# Side-chain replacements in a nanobody against a Lachnospiraceae poly(A) polymerase

Our target was poly(A) polymerase from Lachnospiraceae, or possibly one domain of it: MKINKITNAQEFFKVVDDCKGRVELLTGEGDRLNLKSKLCQFMSMTQIFSRADELHLEIVASEEEDLQKICKYLMKYEDM

The starting nanobody, numbered sequentially along its chain, was: QVQLQESGGGLVQAGGSLRLSCTTSGFTSSIRLMSWFRQAPGEEREFVGAIHVVLGVPYYADSVKGRFTISRDNAKNTFYLQMNSLKTEDTAVYYCAAVTNPVDYDPTKDDYDYWGQGTQVTVSS

The predicted pose of the binder on its target:
């Protein structure tokens, strides 16, 4: 799922933490990062998510329920 | 394949500053995450900080946060560690490290794919 901007990274990560499976961030340069990994926990994801469109960021989830949960959050609070 | 070489170490007084360089060569376009580690005599290697090549936002260990800065010069294939407000406890051999596929990576673990030989930093009181 392509994302344009995430303005509240803390609330977004609460949704990710509630997911049961893998949730990965994809970049336009071909990187894959596990959003539950220590690397993503340590980086300033607020700065990265503010540039989501510029970086061509996408979210993928291994569980369909998790993807739906993430989609609901983004449609309600970010993609208005 | 990928080779890393640190430089810029030396002797500096407490409160002083020093900039370390990590020059990369070989298949440098494969590098996705760069990190600095340090090891004092008789201690385990300690994570200092990391930067993701594409995302560009560095992360630091609590012990150096606010004093150390990681930056990158893509044109020179060089990563830097700017160390300010140095303390005697910062005395160590400093290593740069790189990994090509950090999908599930814990940047604080010392299992990186490539390592430099190290450069000595000595902070005198």
């Amino acid at each position: 799922m392509k994302i344009n901007k995430i303005t509240n990274a803390q609330e977004f990560f609460k949704v990710v933490d509630d997911c049961k499976g893998r949730v990965e961030l994809l970049t336009g340069e071909g990187d894959r990062l596990n959003l539950k990994s220590k690397l993503c926990q340590f980086m300033s994801m607020t700065q990265i998510f503010s540039r989501a469109d510029e970086l061509h960021l996408e979210i993928v989830a291994s569980e369909e329920e998790d993807l739906q949960k993430i989609c609901k959050y983004l449609m309600k609070y970010e993609d208005m | 394949q990928v080779q890393l070489q640190e430089s810029g170490g030396g002797l500096v007084q407490a409160g002083g500053s020093l900039r370390l360089s990590c020059t990369t060569s070989g298949f440098t376009s494969s590098i996705r995450l760069m990190s600095w580690f340090r090891q004092a005599p008789g201690e385990e290697r300690e994570f200092v900080g990391a930067i993701h090549v594409v995302l560009g936002v560095p992360y630091y260990a609590d012990s150096v946060k606010g004093r150390f800065t990681i930056s990158r010069d893509n044109a020179k294939n060089t990563f830097y560690l700017q160390m300010n407000s140095l303390k005697t406890e910062d005395t160590a051999v400093y290593y740069c490290a790189a990994v090509t596929n950090p999908v599930d990576y814990d940047p604080t673990k010392d299992d990186y794919d490539y390592w430099g030989q190290g450069t000595q930093v000595t902070v005198s009181s």

Every structure and outcome described here was predicted by a structural model, and none was verified by measurement.

## CDR3 beside target K38

The first candidate carried the replacement D106->Y in the binder's CDR3, and the modeling suggested that it loosened binding relative to its parent, the starting design. Binder D106 had rested against target K38, a natural neighbor for a small acidic side chain. With tyrosine there, the nanobody could not be placed on the target with confidence. Lost charge or added bulk may have been responsible, but there were no reliable new contacts to inspect. D106 stayed.

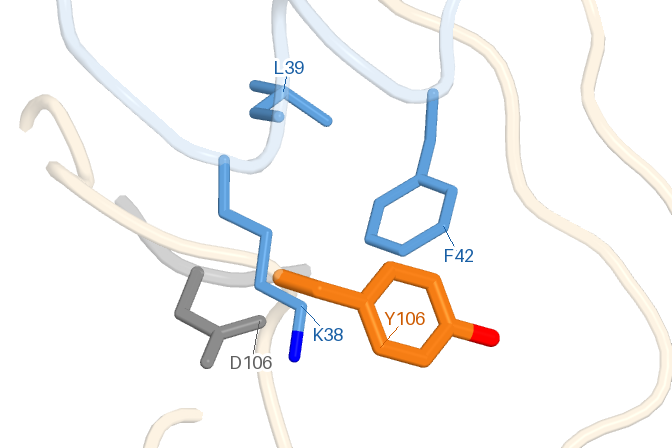
Binder D106->Y is shown with target K38, L39 and F42, with the old side chain in gray, the new one in orange and the target residues in blue. Throughout, dashed lines are the polar contacts of just the one model drawn; the text counts only contacts that most of the models share.

## Binder positions 54 and 104

The next candidate combined V54->Y in CDR2 with D104->F in CDR3, and the predicted change in binding was an increase. Binder V54 had touched target E29 and D31. The longer tyrosine lay along target T27, G28 and E29 and reached target L55, forming a hydrogen bond to its backbone.

Meanwhile, binder position 104 gave up a salt bridge with target R22 and a hydrogen bond to target N34, and the phenylalanine leaned on target L39 instead. This comparison alone could not tell us which replacement had helped. Both went forward in the new parent.

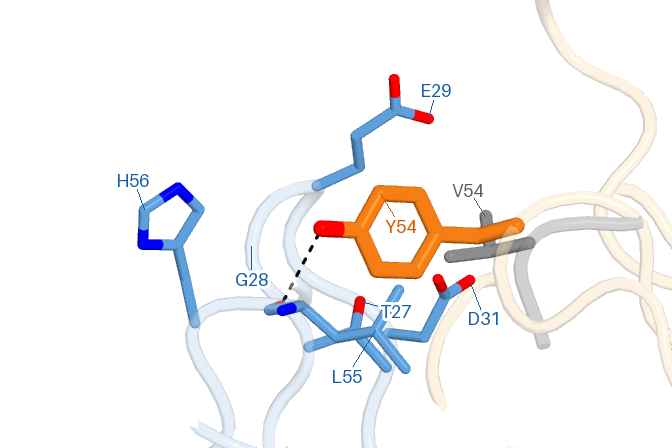
Binder V54->Y is shown with target T27, G28, E29, D31, L55 and H56.

Then came the reversal F104->D, which behaved in the prediction as an improved binder. The aspartate let go of target L39 and recovered its salt bridge with target R22 and its hydrogen bond to target N34. Binder L33 also regained contact with target L39. Matching those polar partners was apparently worth more than the ring's hydrophobic contact.

This candidate became the parent. It differed from the start only by V54->Y, so we could now credit the earlier gain to the tyrosine, which had more than paid for an unfavorable companion.

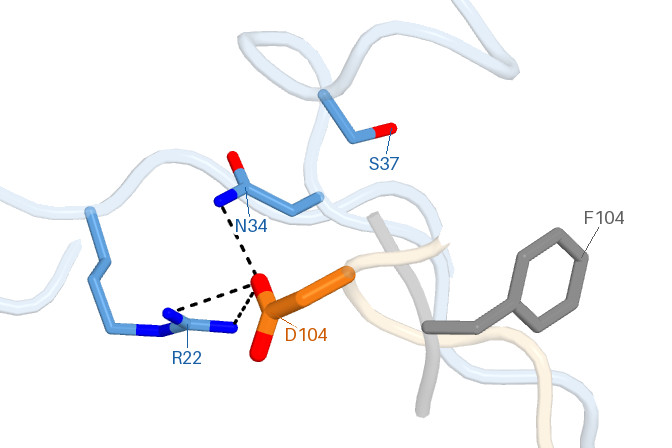
Binder F104->D is shown with target R22, N34 and S37, with the old binder laid onto the new pose.

## CDR2 and the surface around target E29 and I48

The V57->S candidate, set against that parent, was predicted to be an equivalent binder. Binder V57 had sat against target S44, Q47 and I48. Serine kept the contact with I48, lost Q47 and formed a hydrogen bond to the backbone of S44. It looked like an even trade of some nonpolar surface for a polar interaction, and the parent kept its valine.

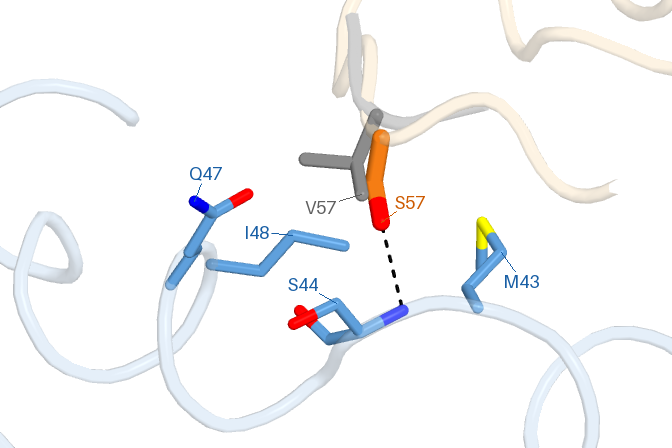
Binder V57->S is shown with target M43, S44, Q47 and I48.

A candidate with both Y54->W and L55->W was expected to bind far less avidly than the parent. Binder Y54 had followed the target from T27 to E29, while binder L55 had nestled against the hydrophobic target residues M43 and I48. The double replacement yielded no trustworthy arrangement of the complex. Adjacent tryptophans may have been too bulky for this surface, although neither could be blamed individually. Both were dropped.

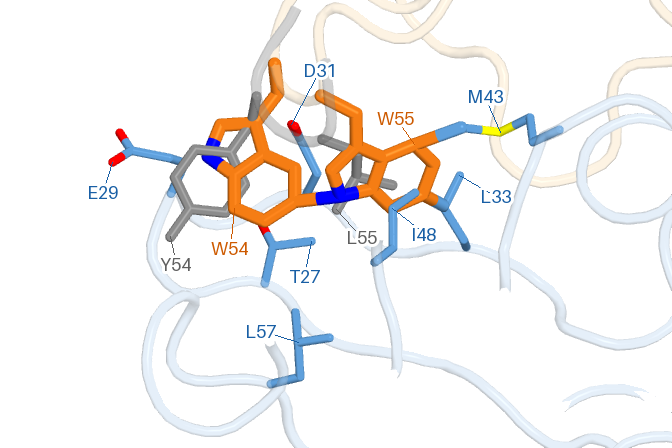
Binder Y54->W and L55->W are shown with target T27, E29, D31, L33, M43, I48 and L57.

For Y54->R, the modeled complex pointed to looser binding than the parent's. You might have expected arginine to suit the acidic target residues E29 and D31, and it did touch them, but it formed no salt bridge. It lacked the tyrosine's contacts with target T27, G28 and L55, including the backbone hydrogen bond. Binder R32 also lost its salt bridge with target E29. The tyrosine's fit seemed to matter more than an extra positive charge, and Y54 remained.

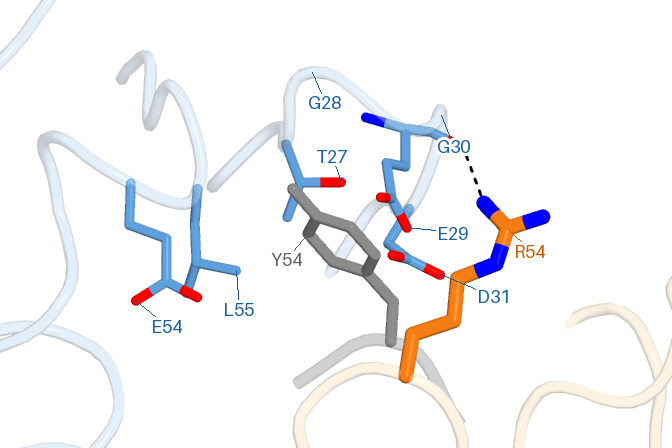
Binder Y54->R is shown with target T27, G28, E29, G30, D31, E54 and L55.

## The target strand at N34 and its neighbors

Next, Y54->S was paired with V103->E, and the computed effect on binding was a large decrease. The serine touched target E29 and hydrogen-bonded to target D31, but it no longer reached target T27, G28 or L55.

At binder position 103, glutamate preserved the valine's contact with target R32 and its main-chain hydrogen bond with target N34. It even added a salt bridge with target R22, though at the price of bringing its negative charge close to target E24. The missing ring, the repulsion or both could have explained the result, and neither replacement was kept.

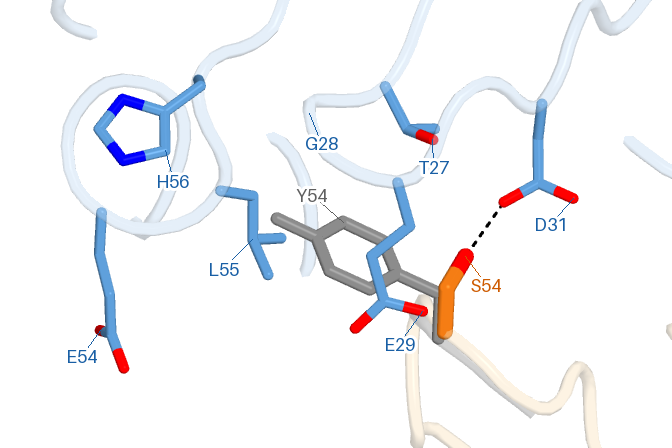
Binder Y54->S is shown with target T27, G28, E29, D31, E54, L55 and H56.

The P102->L candidate behaved in the model as a compromised binder. Binder P102 had touched target L39, and leucine reached target L33 as well. Next door, however, binder V103 lost both its contact with target R32 and its backbone pairing with target N34. Proline restricts the backbone, so it may have held CDR3 in the shape needed to meet that strand. The parent retained P102.

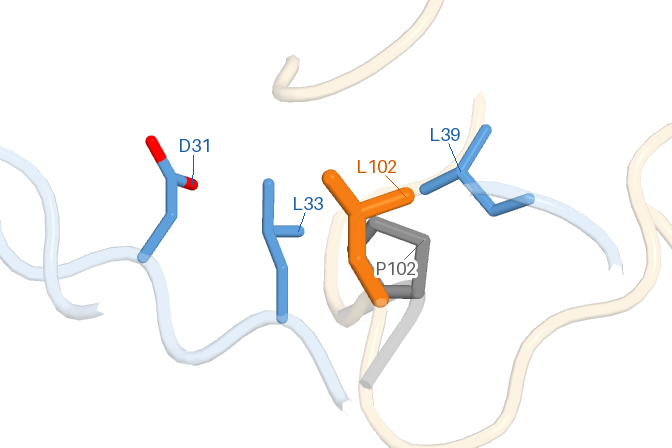
Binder P102->L is shown with target D31, L33 and L39.

Compared with the parent, the D104->W candidate was a far weaker binder in the prediction. Tryptophan could not reproduce the aspartate's salt bridge with target R22, and it was a poor substitute as a hydrogen-bond partner for target N34. No dependable pose emerged, so any crowding by the large ring remained a guess. D104 stayed in place.

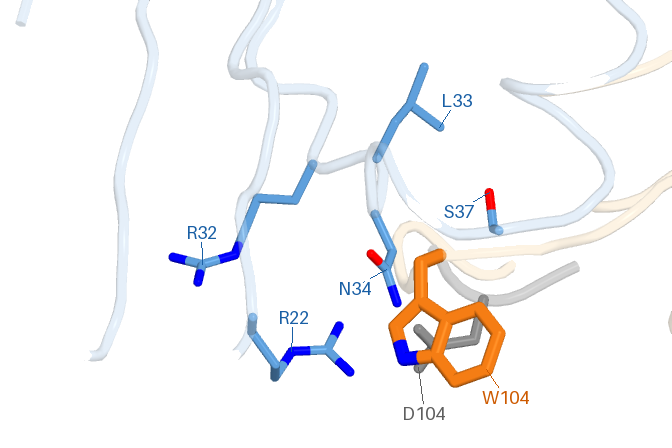
Binder D104->W is shown with target R22, R32, L33, N34 and S37, with the variant laid onto the parent's pose.

The Y105->F candidate was predicted to bind more avidly than the parent. Before and after, binder position 105 made a hydrogen bond from its own backbone to that of target L39. Removing the hydroxyl left that bond as it was, so the contacts did not explain the gain. F105 joined Y54 in the new parent.

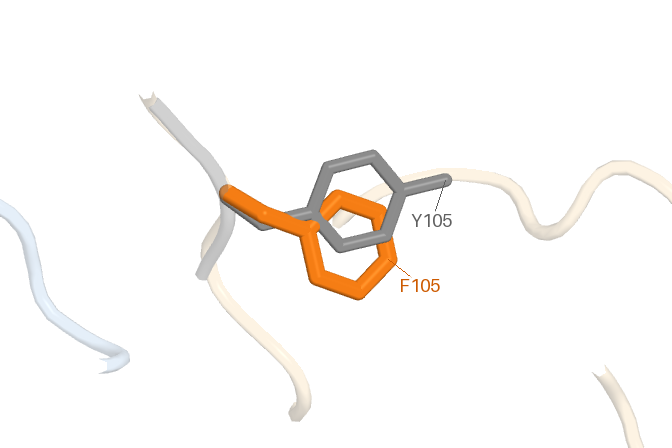
Binder Y105->F is shown, with no target residue close enough to be drawn.

## Across the CDR2 and CDR3 contacts

With Y54->E and Y59->L together, the modeled complex suggested much looser binding. The glutamate made hydrogen bonds to target T27 and to the backbone of target G28 and E29. Yet it lost the tyrosine's hold on target L55 and placed a negative charge beside target E29 and D31.

Binder Y59 had leaned on target F42, and leucine kept that contact while adding target M43. Repulsion at position 54 was therefore the more plausible cause, though the pair did not isolate it. The parent was unchanged.

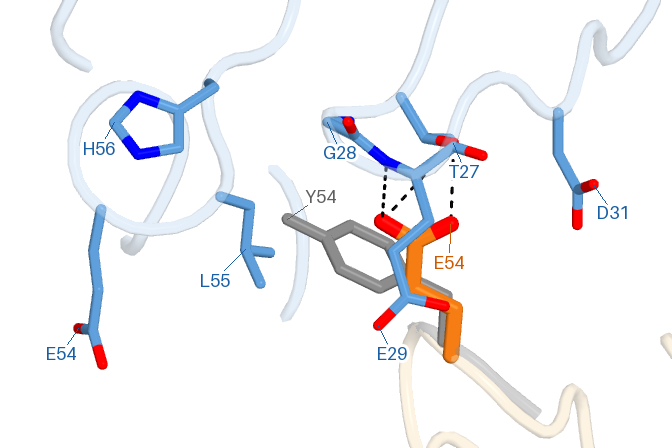
Binder Y54->E is shown with target T27, G28, E29, D31, E54, L55 and H56.

For H52->W combined with D104->Y, the predicted change in binding was a steep decrease. Binder H52 had fitted against target D31 and L33, and binder D104 had supplied the polar links to target R22 and N34. With larger aromatic groups at both positions, the model found no convincing way to seat the nanobody. Losing the aspartate had already proved costly, so we learned little about position 52 itself. Neither replacement went forward.

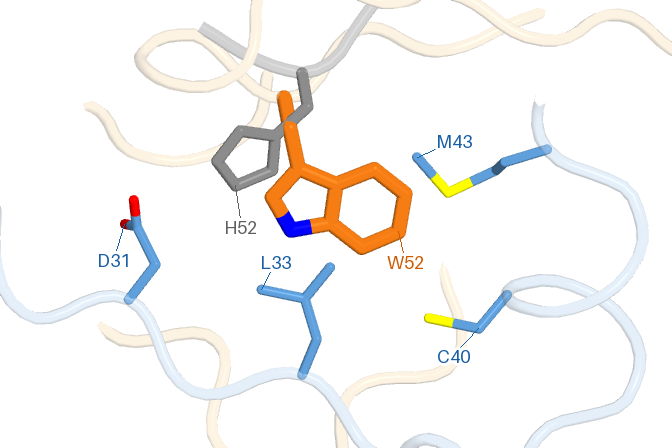
Binder H52->W is shown with target D31, L33, C40 and M43.

The candidate carrying V103->W and D104->P behaved computationally as a severely compromised binder. In the parent, this stretch of CDR3 had touched target R32, paired with the backbone of target N34 and formed the salt bridge with target R22. Proline removed the charge and constrained the main chain, while tryptophan added bulk beside it. Either might have disturbed the pairing, but the resulting pose was too uncertain to show how. The pair was set aside.

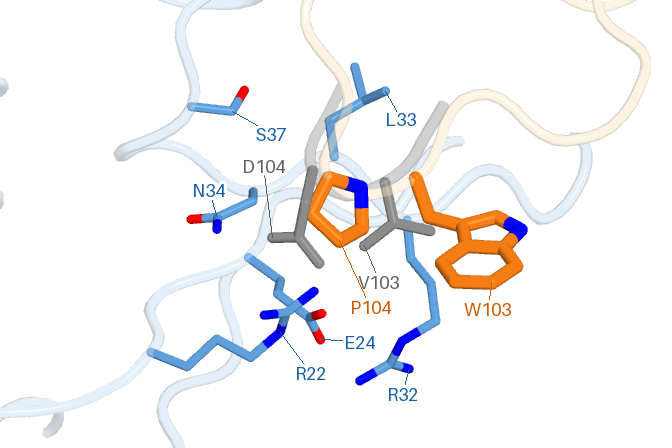
Binder V103->W and D104->P are shown with target R22, E24, R32, L33, N34 and S37.

The candidate with V57->S and Y59->I, set against the parent, was a stronger predicted binder. Serine again hydrogen-bonded to the backbone of target S44 and stayed against target I48, now touching target M43 rather than Q47. Isoleucine kept the tyrosine's contact with target F42 and also reached M43. Binder L55 picked up target T27.

A branched hydrophobic side chain plausibly suited the patch formed by target F42 and M43. Since V57->S alone had been neutral in an earlier parent, the gain probably came from the isoleucine or from the two acting together. Both were carried into the new parent.

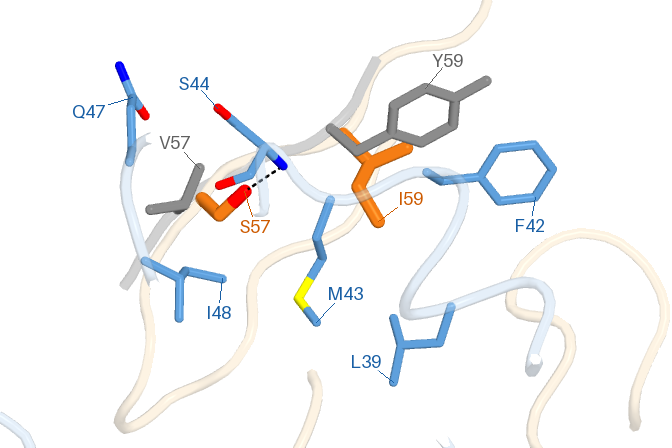
Binder V57->S and Y59->I are shown with target L39, F42, M43, S44, Q47 and I48.

## CDR3 beside target L39

The F105->L candidate was expected to bind about as well as this parent. The main-chain hydrogen bond with target L39 survived. Nearby, binder P102 moved its contact from target L39 to target L33, which binder V103 now touched too. An aromatic ring seemed unnecessary at position 105, but leucine offered no clear advantage, and F105 stayed.

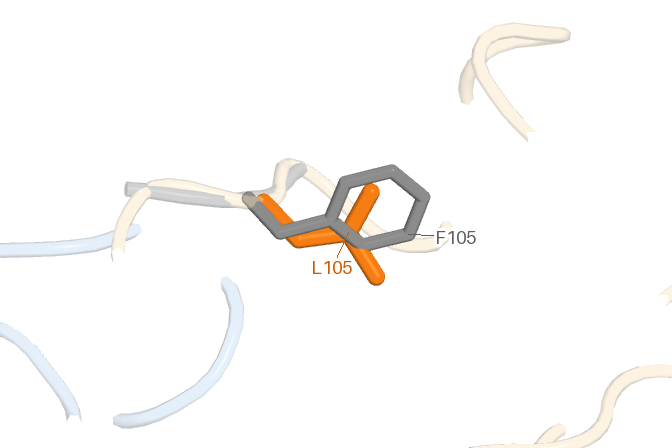
Binder F105->L is shown, with no target residue near enough to appear.

With D104->L, the modeled complex indicated greatly loosened binding. Leucine is close to aspartate in size, but it could make neither the salt bridge with target R22 nor the hydrogen bond to target N34. It settled against target L33 and L39, and its backbone paired with that of target R32.

The nanobody shifted on the target, and binder R32 lost its salt bridge with target E29. New hydrogen bonds from binder R32 and Y54 evidently did not compensate. This suggested that the aspartate helped to position the wider interface, and it was retained.

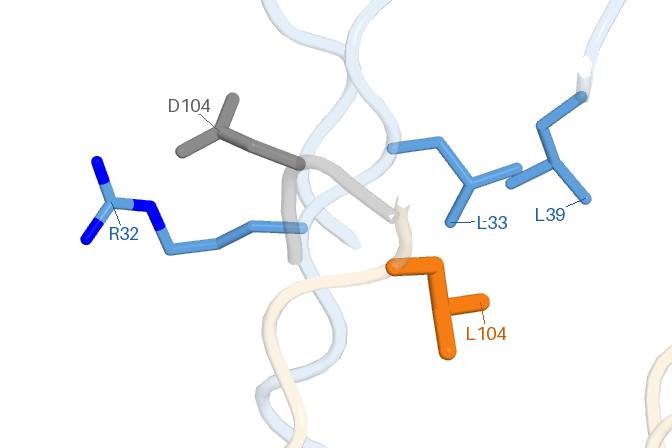
Binder D104->L is shown with target R32, L33 and L39, with the old binder laid onto the new pose.

For F105->Q, the predicted change in binding was essentially none. Glutamine made the same backbone hydrogen bond with target L39 as phenylalanine had. That tolerance fitted a position that met the target through its main chain, although it left open why tyrosine had fared worse. The parent kept F105.

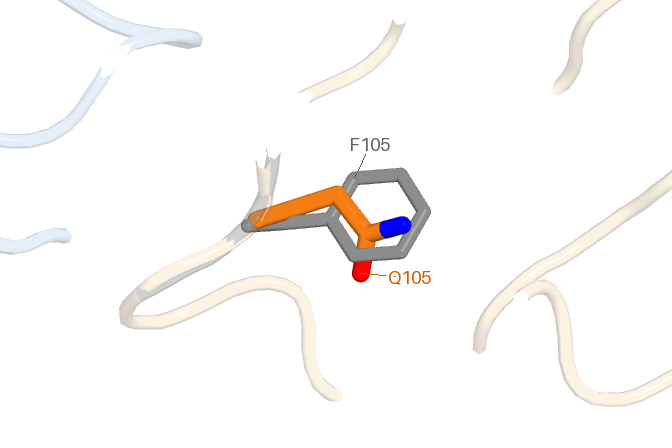
Binder F105->Q is shown, with no target residue lying close enough to be included.

## The whole interface

The best design in the series carried V54->Y, V57->S, Y59->I and Y105->F, and it was predicted to bind far better than the start, with a confidently modeled interface.

Its sequence was: QVQLQESGGGLVQAGGSLRLSCTTSGFTSSIRLMSWFRQAPGEEREFVGAIHVYLGSPIYADSVKGRFTISRDNAKNTFYLQMNSLKTEDTAVYYCAAVTNPVDFDPTKDDYDYWGQGTQVTVSS

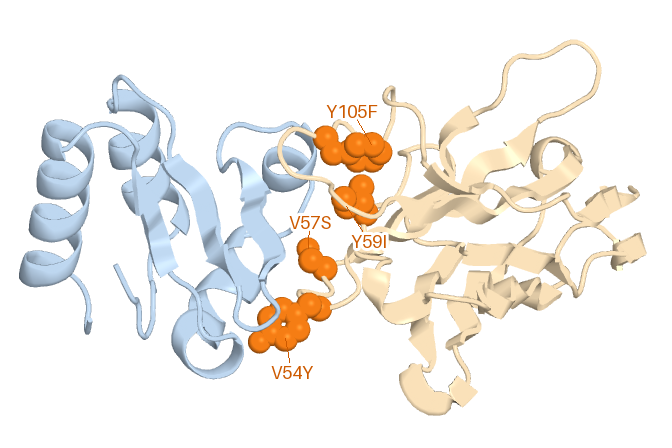
The whole final complex is shown with the target in pale blue, the binder in pale orange and the side chains that differ from the start as orange spheres.

So what did this target want from a binder? In CDR3, the predictions favored aspartate at 104, facing target R22 and N34. They also favored keeping binder P102 and V103, where the loop met the target strand, and D106 beside target K38. Position 105 accepted phenylalanine, leucine or glutamine about equally, with phenylalanine preferred to tyrosine.

In CDR2, they favored tyrosine at 54, spanning target T27 to E29 and reaching the backbone of target L55. They also favored serine at 57 together with isoleucine at 59, over target F42, M43, S44 and I48. Binder H52 met target D31 and binder L55 met target T27 and I48, but neither was varied alone. Binder R32, paired with target E29 and D31, was never varied, nor were binder L33, P107 and T108 on the helix bearing target L39 and F42.

The predictions argued against aromatic or aliphatic side chains at binder position 104, and against arginine at 54, leucine at 102 and tyrosine at 106. On the less direct evidence of paired replacements, they also discouraged tryptophans in CDR2 and new acidic groups near target E24, E29 or D31, even where those groups gained hydrogen bonds or a salt bridge.